Q: The target is a DUF2726 domain-containing protein from Paenibacillus, possibly just one domain of it: MWTLLSELLNQDDKYNNLIFTTQVYLKNLLNNTAKLNDEELSYVKHNSSVDFVIYYKLNKQPLLVIEVDGFSYHENNVQQSRRDVLKNGILKKYDLPLLRLATTGSNEEEKIKNELDKVLMGG

The starting binder is this antibody Fv: VH: EVQLVESGGDLVKPGGSLKLSCAASRFDFSFFYMSWVRQTPDKRLEWVATINGDSNKKYYPDSVKGRFTISRDNAKNTLYLQMSSLRSEDTAMYYCARIFKGSLQYWGQGTSVTVSS VL: DVVMTQTPLSLPVSLGDQASISCRSSQSLLDSDGNTYLHWYLQKPGQSPKVLMYKVSNRASGVSDRFSGSGSGTDFTLKISRVEAEDLGVYFCSQTHNKKITFGAGTKLELK

Computed backbone of the complex, before any changes:
């Protein structure tokens, strides 16, 4: 994924001002905690992270959060399912677009390009 | 600060042609979708055209399709609107705008087009 | 095309009043991606329009928290908790669906 993002952002002039970062604490993506319920707030305070974030570097605006299945070690399906629901809900409340990818996928580049296009134009 | 400056508005006769320009600065022009939106004399807003960053996607309402062409020159940071077969109902203030997350985030000051005999 | 209907077309207020503007669409604005592409613009006298709210409830940069947007499906509301002189002008709702953009007729917020 790191190599794919690096190549993707360098191959097209329209991505010249995009950068990405790995293992970003979820709390660092939120301007405040006002939209969070108690369970979500506890989740954020435990240093929960996302795998990748693409930013528009001129204003440091987060554009797209990328989660990759199997990128980080996970404990069990029940805890992972609940953490995924909490993470997805928090990202949606703060208008942070999310793309989930499998590490074995063959069209990951096109999926990322399509999500960036939706971030720009909508729908 | 994002800056958009329209130019090329004029008085033209029905059936005529006109090309509008929008100079963009202080943002990565080639990344963003850009649009033209017009405001008619009754103050209503009407979308006219949209183009993506690499010009392979262009969208128009039926009212202007086939008469208007949106284009861009990313090397010059300039958006264009080529208008032909102009009609009196095309009389408006023409704005260029940058799209982000589906909304028209930044608008220029506009350039005035009048189509009259 | 999606028709956007605003009410009222004129809204006289006193400074400090609460104000509420309605926008209704001829079809649902909920996209398959789970987002609702309904936006608000303010055009102050002698100026070009400026984005106020995007995707129903998100305030654009620099917009006061006196503004709030709500609604779903086809019915949307913009609220101003305490009207100030800088809020006067024409408010437009707008939608983006399938890369097409349509606008409401506008609501003029003006002093009594």
């Amino acid at each position: 994924m790191w190599t794919l993002l690096s190549e993707l952002l360098n191959q097209d002039d329209k991505y010249n001002n995009l950068i990405f970062t790995t293992q970003v604490y979820l709390k660092n993506l939120l301007n405040n905690t006002a939209k969070l319920n108690d369970e979500e707030l506890s989740y954020v305070k435990h240093n929960s992270s996302v795998d990748f974030v693409i930013y528009y570097k001129l204003n440091k605006q987060p554009l797209l959060v990328i989660e990759v299945d199997g990128f980080s070690y996970h404990e069990n399906n029940v805890q992972q399912s609940r953490r995924d629901v909490l993470k997805n809900g928090i990202l949606k409340k703060y208008d942070l677009p999310l793309l989930r990818l499998a590490t074995t996928g063959s069209n990951e580049e096109e999926k990322i390009k399509n999500e960036l296009d939706k971030v720009l134009m909508g729908g | 600060e994002v800056q958009l400056v329209e130019s090329g508005g004029d008085l033209v006769k029905p059936g005529g042609s006109l090309k509008l320009s929008c100079a963009a600065s202080r943002f990565d022009f080639s990344f963003f979708y850009m649009s033209w939106v017009r405001q008619t004399p009754d103050k209503r807003l009407e979308w006219v055209a949209t183009i993506n960053g690499d010009s392979n996607k262009k969208y128009y309402p039926d009212s202007v399709k086939g008469r208007f062409t949106i284009s861009r020159d990313n090397a010059k940071n300039t958006l264009y609107l080529q208008m032909s077969s102009l009609r009196s109902e095309d009389t408006a203030m023409y704005y260029c705008a940058r799209i982000f997350k589906g909304s028209l985030q930044y608008w220029g000051q506009g350039t005035s087009v009048t189509v009259s005999s | 095309d999606v028709v956007m209907t605003q009410t009222p077309l004129s809204l006289p207020v006193s400074l400090g009043d609460q104000a509420s503007i309605s926008c209704r669409s001829s079809q649902s604005l909920l996209d398959s991606d789970g987002n609702t592409y309904l936006h608000w613009y303010l055009q102050k006298p002698g100026q070009s329009p400026k984005v106020l709210m995007y995707k129903v409830s998100n305030r654009a940069s620099g917009v006061s928290d006196r503004f709030s947007g709500s609604g779903s499906g086809t019915d949307f509301t913009l609220k101003i908790s305490r009207v100030e002189a800088e809020d006067l002008g024409v408010y437009f709702c707008s939608q983006t669906h399938n890369k097409k953009i349509t606008f409401g007729a506008g609501t003029k917020l003006e002093l009594k």

How does it sit?

A: All structures and binding effects here are inferred by computation, not observed. Numbering is sequential along each chain.

Heavy-chain Phe31, Phe32 and Phe100 cover a largely hydrophobic target patch including Leu18, Tyr56, Leu63 and Leu120. Heavy-chain Tyr33 hydrogen-bonds to target Asp117, while heavy-chain Lys101 forms a salt bridge with target Asp95. The light chain meets the target's tail, Met121 to Gly123.

Q: Is there any binding penalty from heavy-chain Ser30Ile?

A: Yes, a large predicted penalty. The serine only grazes target Lys14, yet with isoleucine no reliable complex emerges. A branched, greasy side chain may sit poorly beside this charged target loop.

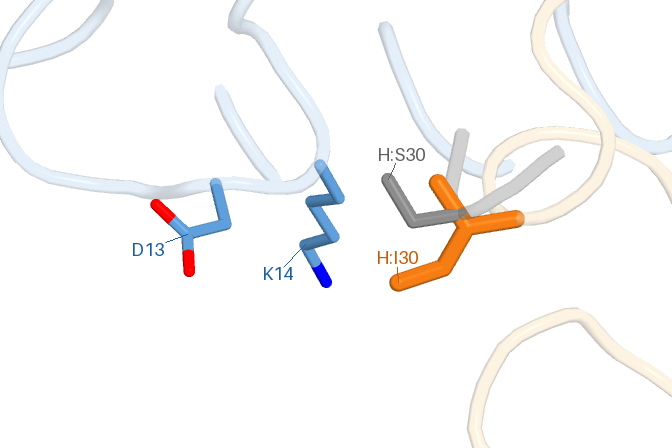
Heavy-chain Ser30Ile near target Asp13 and Lys14, with the old side chain gray, the new one orange and target residues blue. In every panel, a dashed line is a polar contact in that particular model; the description keeps to bonds found in a majority of the models.

Q: How do heavy-chain Lys101Arg and light-chain Asp31Ser together alter the interaction?

A: They are predicted to enhance it, and this candidate becomes the parent sequence. Arginine, in CDR-H3, keeps the salt bridge to target Asp95 and the backbone hydrogen bonds to target Val119 and Leu120, though not lysine's bond to the Asp95 backbone. Serine in CDR-L1 touches target Gly123 more lightly than aspartate does, and light-chain Asn58 gains contact with target Asp95. Neither mutation can be credited alone.

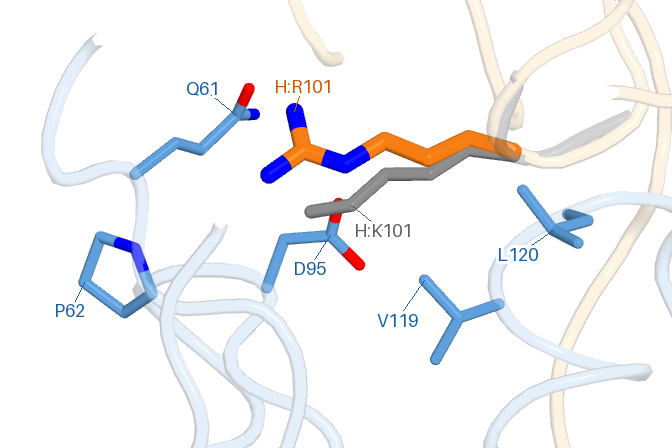
Heavy-chain Lys101Arg with target Asp95, Val119 and Leu120.

Q: True or false: the heavy-chain Phe100Tyr candidate binds less tightly than the parent sequence.

A: True, much less tightly in the prediction. The CDR-H3 ring still rests on target Leu63, Val119 and Leu120 but leaves Gln61, and heavy-chain Phe31 loses target Tyr56. The added hydroxyl finds no hydrogen-bond partner on the target and is probably costly in such nonpolar surroundings.

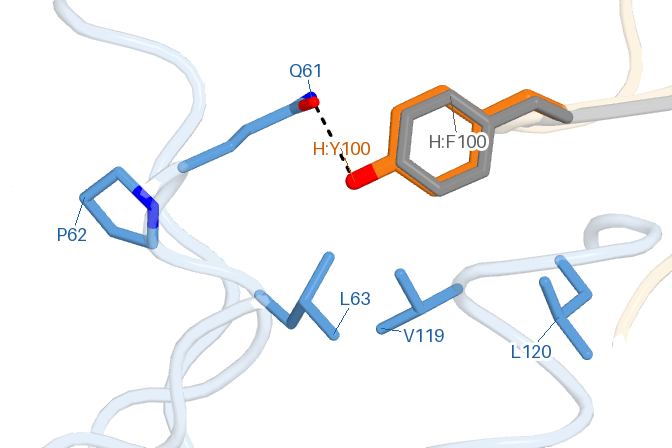
Heavy-chain Phe100Tyr among target Gln61, Leu63, Val119 and Leu120.

Q: After heavy-chain Phe100Leu with light-chain Lys99Gly, does binding go down?

A: Yes, predicted binding goes down. Leucine reaches target Val119 and Leu120 but falls short of Gln61 and Leu63. Glycine in CDR-L3 gives up lysine's packing against target Met121 and its hydrogen bond to the Gly122 backbone. Nearby contacts rearrange, with both gains and losses, and either shortened side chain could be responsible.

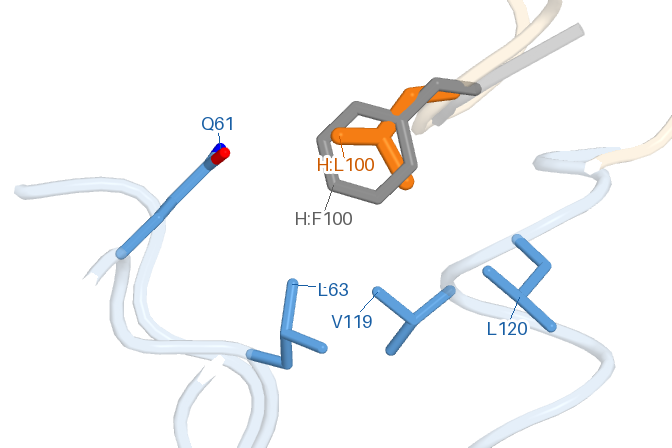
Heavy-chain Phe100Leu with target Gln61, Leu63, Val119 and Leu120.

Q: Does heavy-chain Phe31Met make the antibody bind better?

A: No, it is predicted to bind worse. Methionine in CDR-H1 meets the same target residues, Leu18, Tyr56 and Leu120, although heavy-chain Gly102 loses its backbone hydrogen bond to target Leu120. A flat, rigid ring may brace this patch better than a flexible chain.

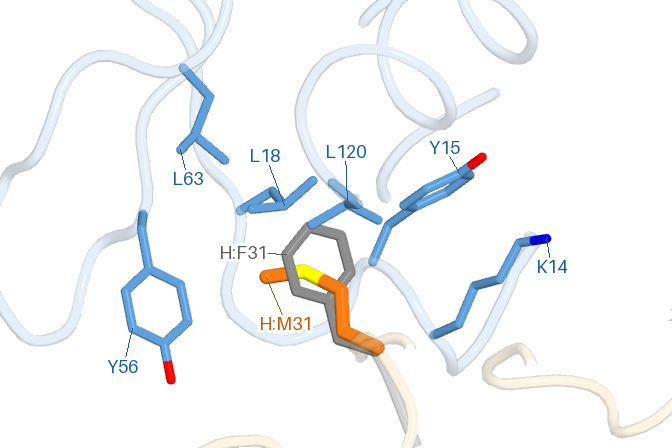
Heavy-chain Phe31Met beside target Leu18, Tyr56 and Leu120.

Q: Any binding penalty from heavy-chain Tyr33Phe plus Arg101Tyr?

A: Yes, the computed penalty is large, and the antibody has no dependable placement. Phenylalanine lacks the hydroxyl that can bond to target Asp117, and tyrosine cannot replace arginine's salt bridge to target Asp95. Both changes remove a partner for an acidic residue, so their effects cannot be separated.

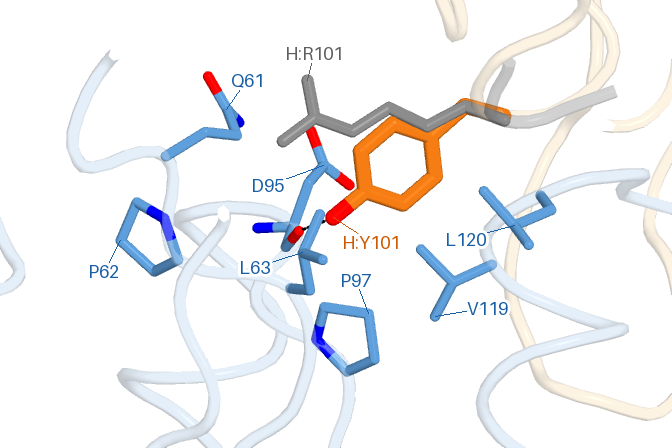
Heavy-chain Arg101Tyr with target Asp95, Val119 and Leu120.

Q: State how heavy-chain Arg101Glu alters the interaction.

A: The modelled interaction is greatly diminished. Glutamate keeps the backbone bonds to target Val119 and Leu120, but puts a negative charge beside target Asp95, where the salt bridge was. Heavy-chain Gly102 also loses its bond to target Leu120. Turning attraction into repulsion is the likely cause.

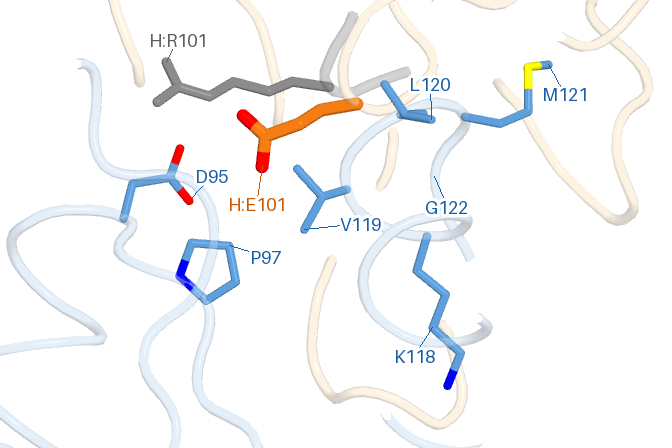
Heavy-chain Arg101Glu near target Asp95, Val119 and Leu120.

Q: True or false: combining heavy-chain Asp28Pro and Phe100Leu gives looser binding than the parent sequence.

A: True, binding is predicted to be looser. Proline in CDR-H1 gives up aspartate's hydrogen bond to target Asn17 but lies against both Asn17 and Tyr56. Leucine again misses target Gln61 and Leu63. That recurring gap casts suspicion on leucine, though it never appears alone.

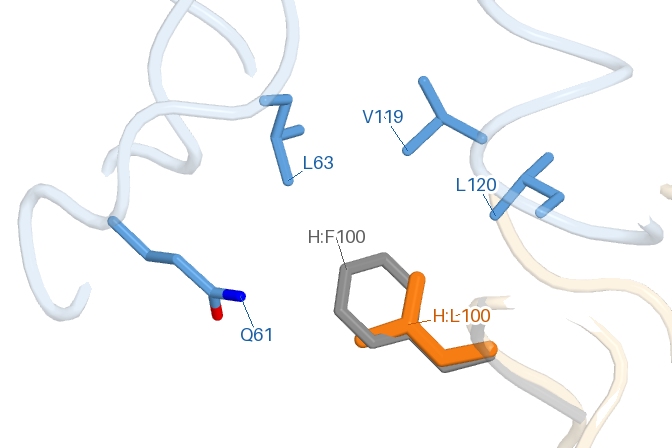
Heavy-chain Phe100Leu against target Gln61, Leu63, Val119 and Leu120.

Q: With heavy-chain Asp28Ala, does binding drop?

A: No, predicted binding rises sharply, and this becomes the parent sequence. Alanine forfeits the hydrogen bond to target Asn17 but nestles against Asn17 and Tyr56, and its backbone bonds to Tyr56. Heavy-chain Phe100 loses contact with target Leu120. A small, neutral residue plausibly fits here without the cost of stripping water from a carboxylate.

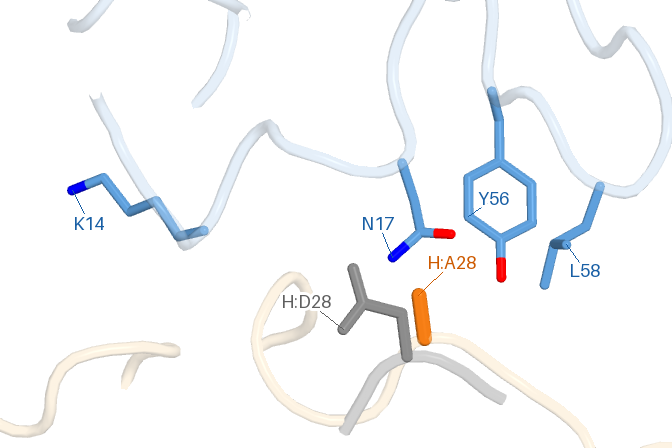
Heavy-chain Asp28Ala next to target Asn17 and Tyr56.

Q: Do heavy-chain Tyr33Gly and light-chain Asp33Tyr improve binding?

A: No, the pair is expected to bind far worse, with no trustworthy pose. Glycine removes a side chain that bonds to target Asp117 and covers Leu120 and Met121. The light-chain aspartate only brushes target Lys118 and Gly123, where tyrosine adds bulk. The missing heavy-chain ring seems the likelier cause, but this is not isolated.

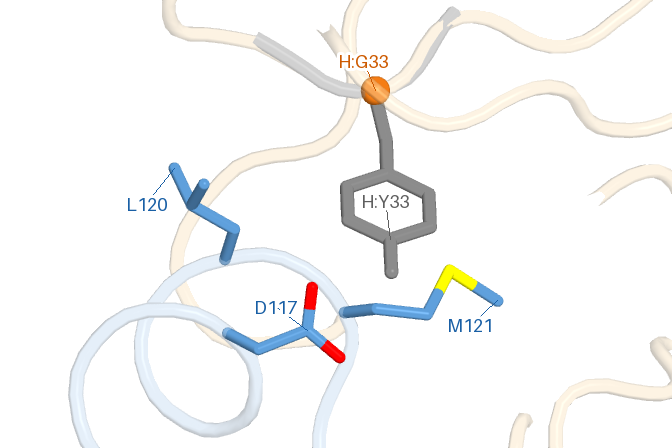
Heavy-chain Tyr33Gly, laid onto the earlier design's pose, with target Asp117, Leu120 and Met121.

Q: Does heavy-chain Gly102Glu carry a binding penalty?

A: Yes, a severe one is predicted, and no convincing complex forms. This CDR-H3 glycine bonds backbone to backbone with target Leu120. So close an approach may leave no room for glutamate, or the loop may need a shape that glycine adopts more easily.

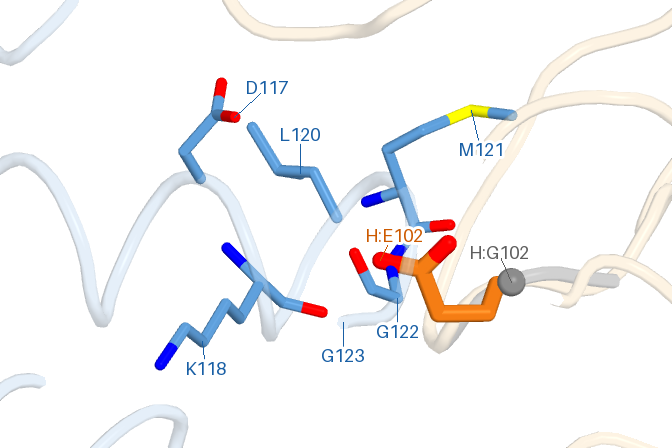
Heavy-chain Gly102Glu, laid onto the earlier design's pose, near target Leu120, Met121 and Gly122.

Q: What do heavy-chain Ser30Asn and light-chain Asn58Tyr do to the interaction?

A: They strengthen it in the prediction, and both enter the parent sequence. The new asparagine hydrogen-bonds to the backbone of target Asp13, which serine merely skims. Tyrosine in CDR-L2 keeps contact with target Asp95 and reaches the Lys92 backbone with a hydrogen bond. Heavy-chain Arg101 and light-chain Tyr54 also gain bonds to target Asp95. Longer polar side chains seem to suit both edges, though their separate contributions are unknown.

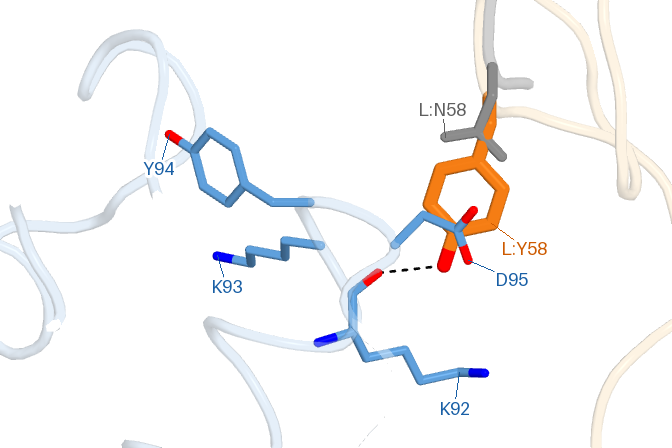
Light-chain Asn58Tyr with target Lys92 and Asp95.

Q: True or false: heavy-chain Phe32Tyr with light-chain Lys99Gln binds less tightly than the parent sequence.

A: True, by a wide predicted margin. Tyrosine keeps phenylalanine's contacts with target Tyr56 and Leu120. Glutamine stays against target Met121 but lacks lysine's charge and its bond to the Gly122 backbone. Heavy-chain Phe100 actually gains packing, so the contacts hardly explain a drop this large.

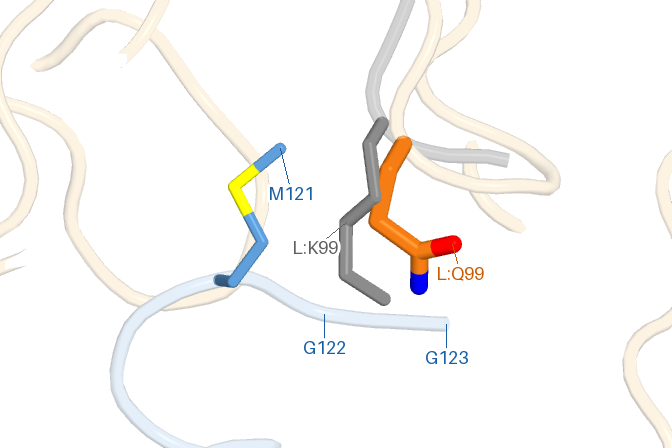
Light-chain Lys99Gln beside target Met121, Gly122 and Gly123.

Q: Does binding fall after heavy-chain Tyr33Trp and Arg101Leu?

A: Yes, predicted binding falls steeply. Tryptophan retains tyrosine's contacts and adds a bond to the backbone of target Asp117. Leucine, however, loses every link to target Asp95 and the backbone bond to Val119, leaning on Gln61 instead. Heavy-chain Ala28 also comes away from target Asn17 and Tyr56. The lost charge fits the earlier results at position 101, but tryptophan's bulk may contribute.

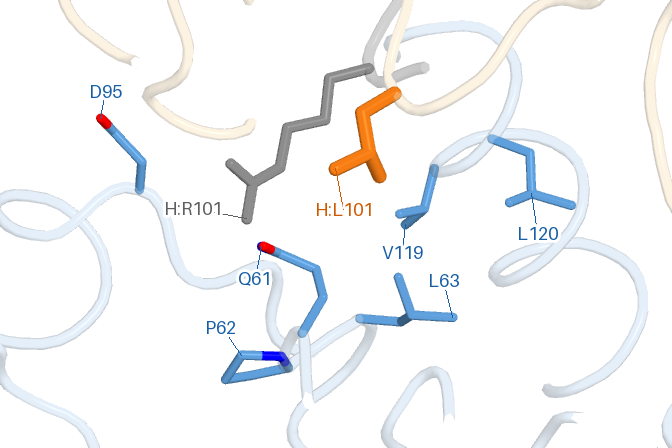
Heavy-chain Arg101Leu with target Gln61, Asp95, Val119 and Leu120.

Q: Does heavy-chain Phe100Asp give better binding?

A: No, computed binding is far worse. Phenylalanine sits on target Leu63 and Val119, whereas aspartate holds no stable contact. The antibody shifts, and heavy-chain Arg101 loses target Asp95. The ring probably helps position the neighbouring salt bridge, which a short, charged group cannot do on a hydrophobic surface.

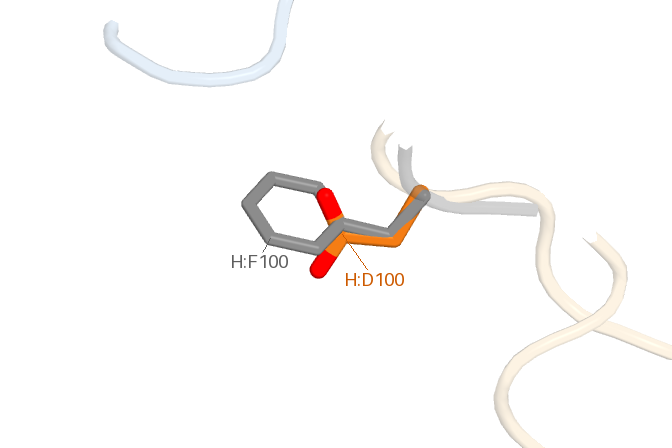
Heavy-chain Phe100Asp, with the old binder laid onto the new pose and no target residue close enough to draw.

Q: Which design is best overall?

A: The one carrying heavy-chain Asp28Ala, Ser30Asn and Lys101Arg with light-chain Asp31Ser and Asn58Tyr. It is predicted to bind far better than the start, with a confidently modelled interface.

Its sequence is: VH: EVQLVESGGDLVKPGGSLKLSCAASRFAFNFFYMSWVRQTPDKRLEWVATINGDSNKKYYPDSVKGRFTISRDNAKNTLYLQMSSLRSEDTAMYYCARIFRGSLQYWGQGTSVTVSS VL: DVVMTQTPLSLPVSLGDQASISCRSSQSLLSSDGNTYLHWYLQKPGQSPKVLMYKVSYRASGVSDRFSGSGSGTDFTLKISRVEAEDLGVYFCSQTHNKKITFGAGTKLELK

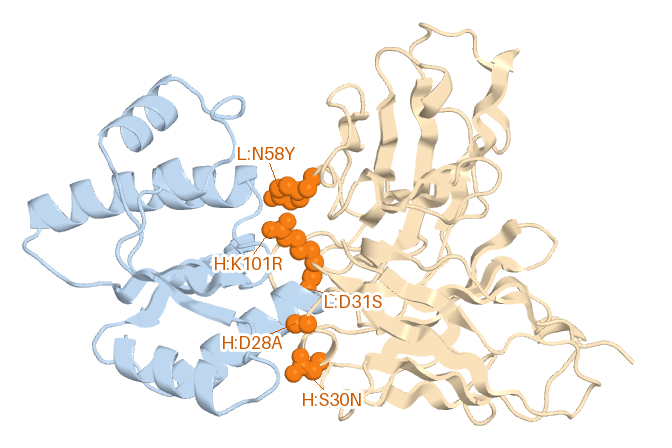
The whole final complex, with the target pale blue, the binder pale orange and side chains that differ from the start as orange spheres.

Q: What does this target want from a binder?

A: The predictions favor a hydrophobic centre with well-matched polar edges. Heavy-chain Phe31, Phe32 and Phe100 cover the patch formed by target Leu18, Tyr56, Leu63, Val119 and Leu120. Heavy-chain 101 needs a positive charge facing target Asp95, and Gly102 allows close backbone pairing with target Leu120. Small, neutral alanine suits heavy-chain 28.

With less certainty, since these only change in pairs, they favor keeping heavy-chain Tyr33 at target Asp117 and light-chain Lys99 at the target's tail, and placing heavy-chain Asn30, light-chain Ser31 and light-chain Tyr58 where they can bond to target backbone.

They argue against hydroxyls, charges or smaller side chains replacing the central phenylalanines, an acid facing target Asp95, glutamate at heavy-chain 102, and a greasy, branched residue at heavy-chain 30.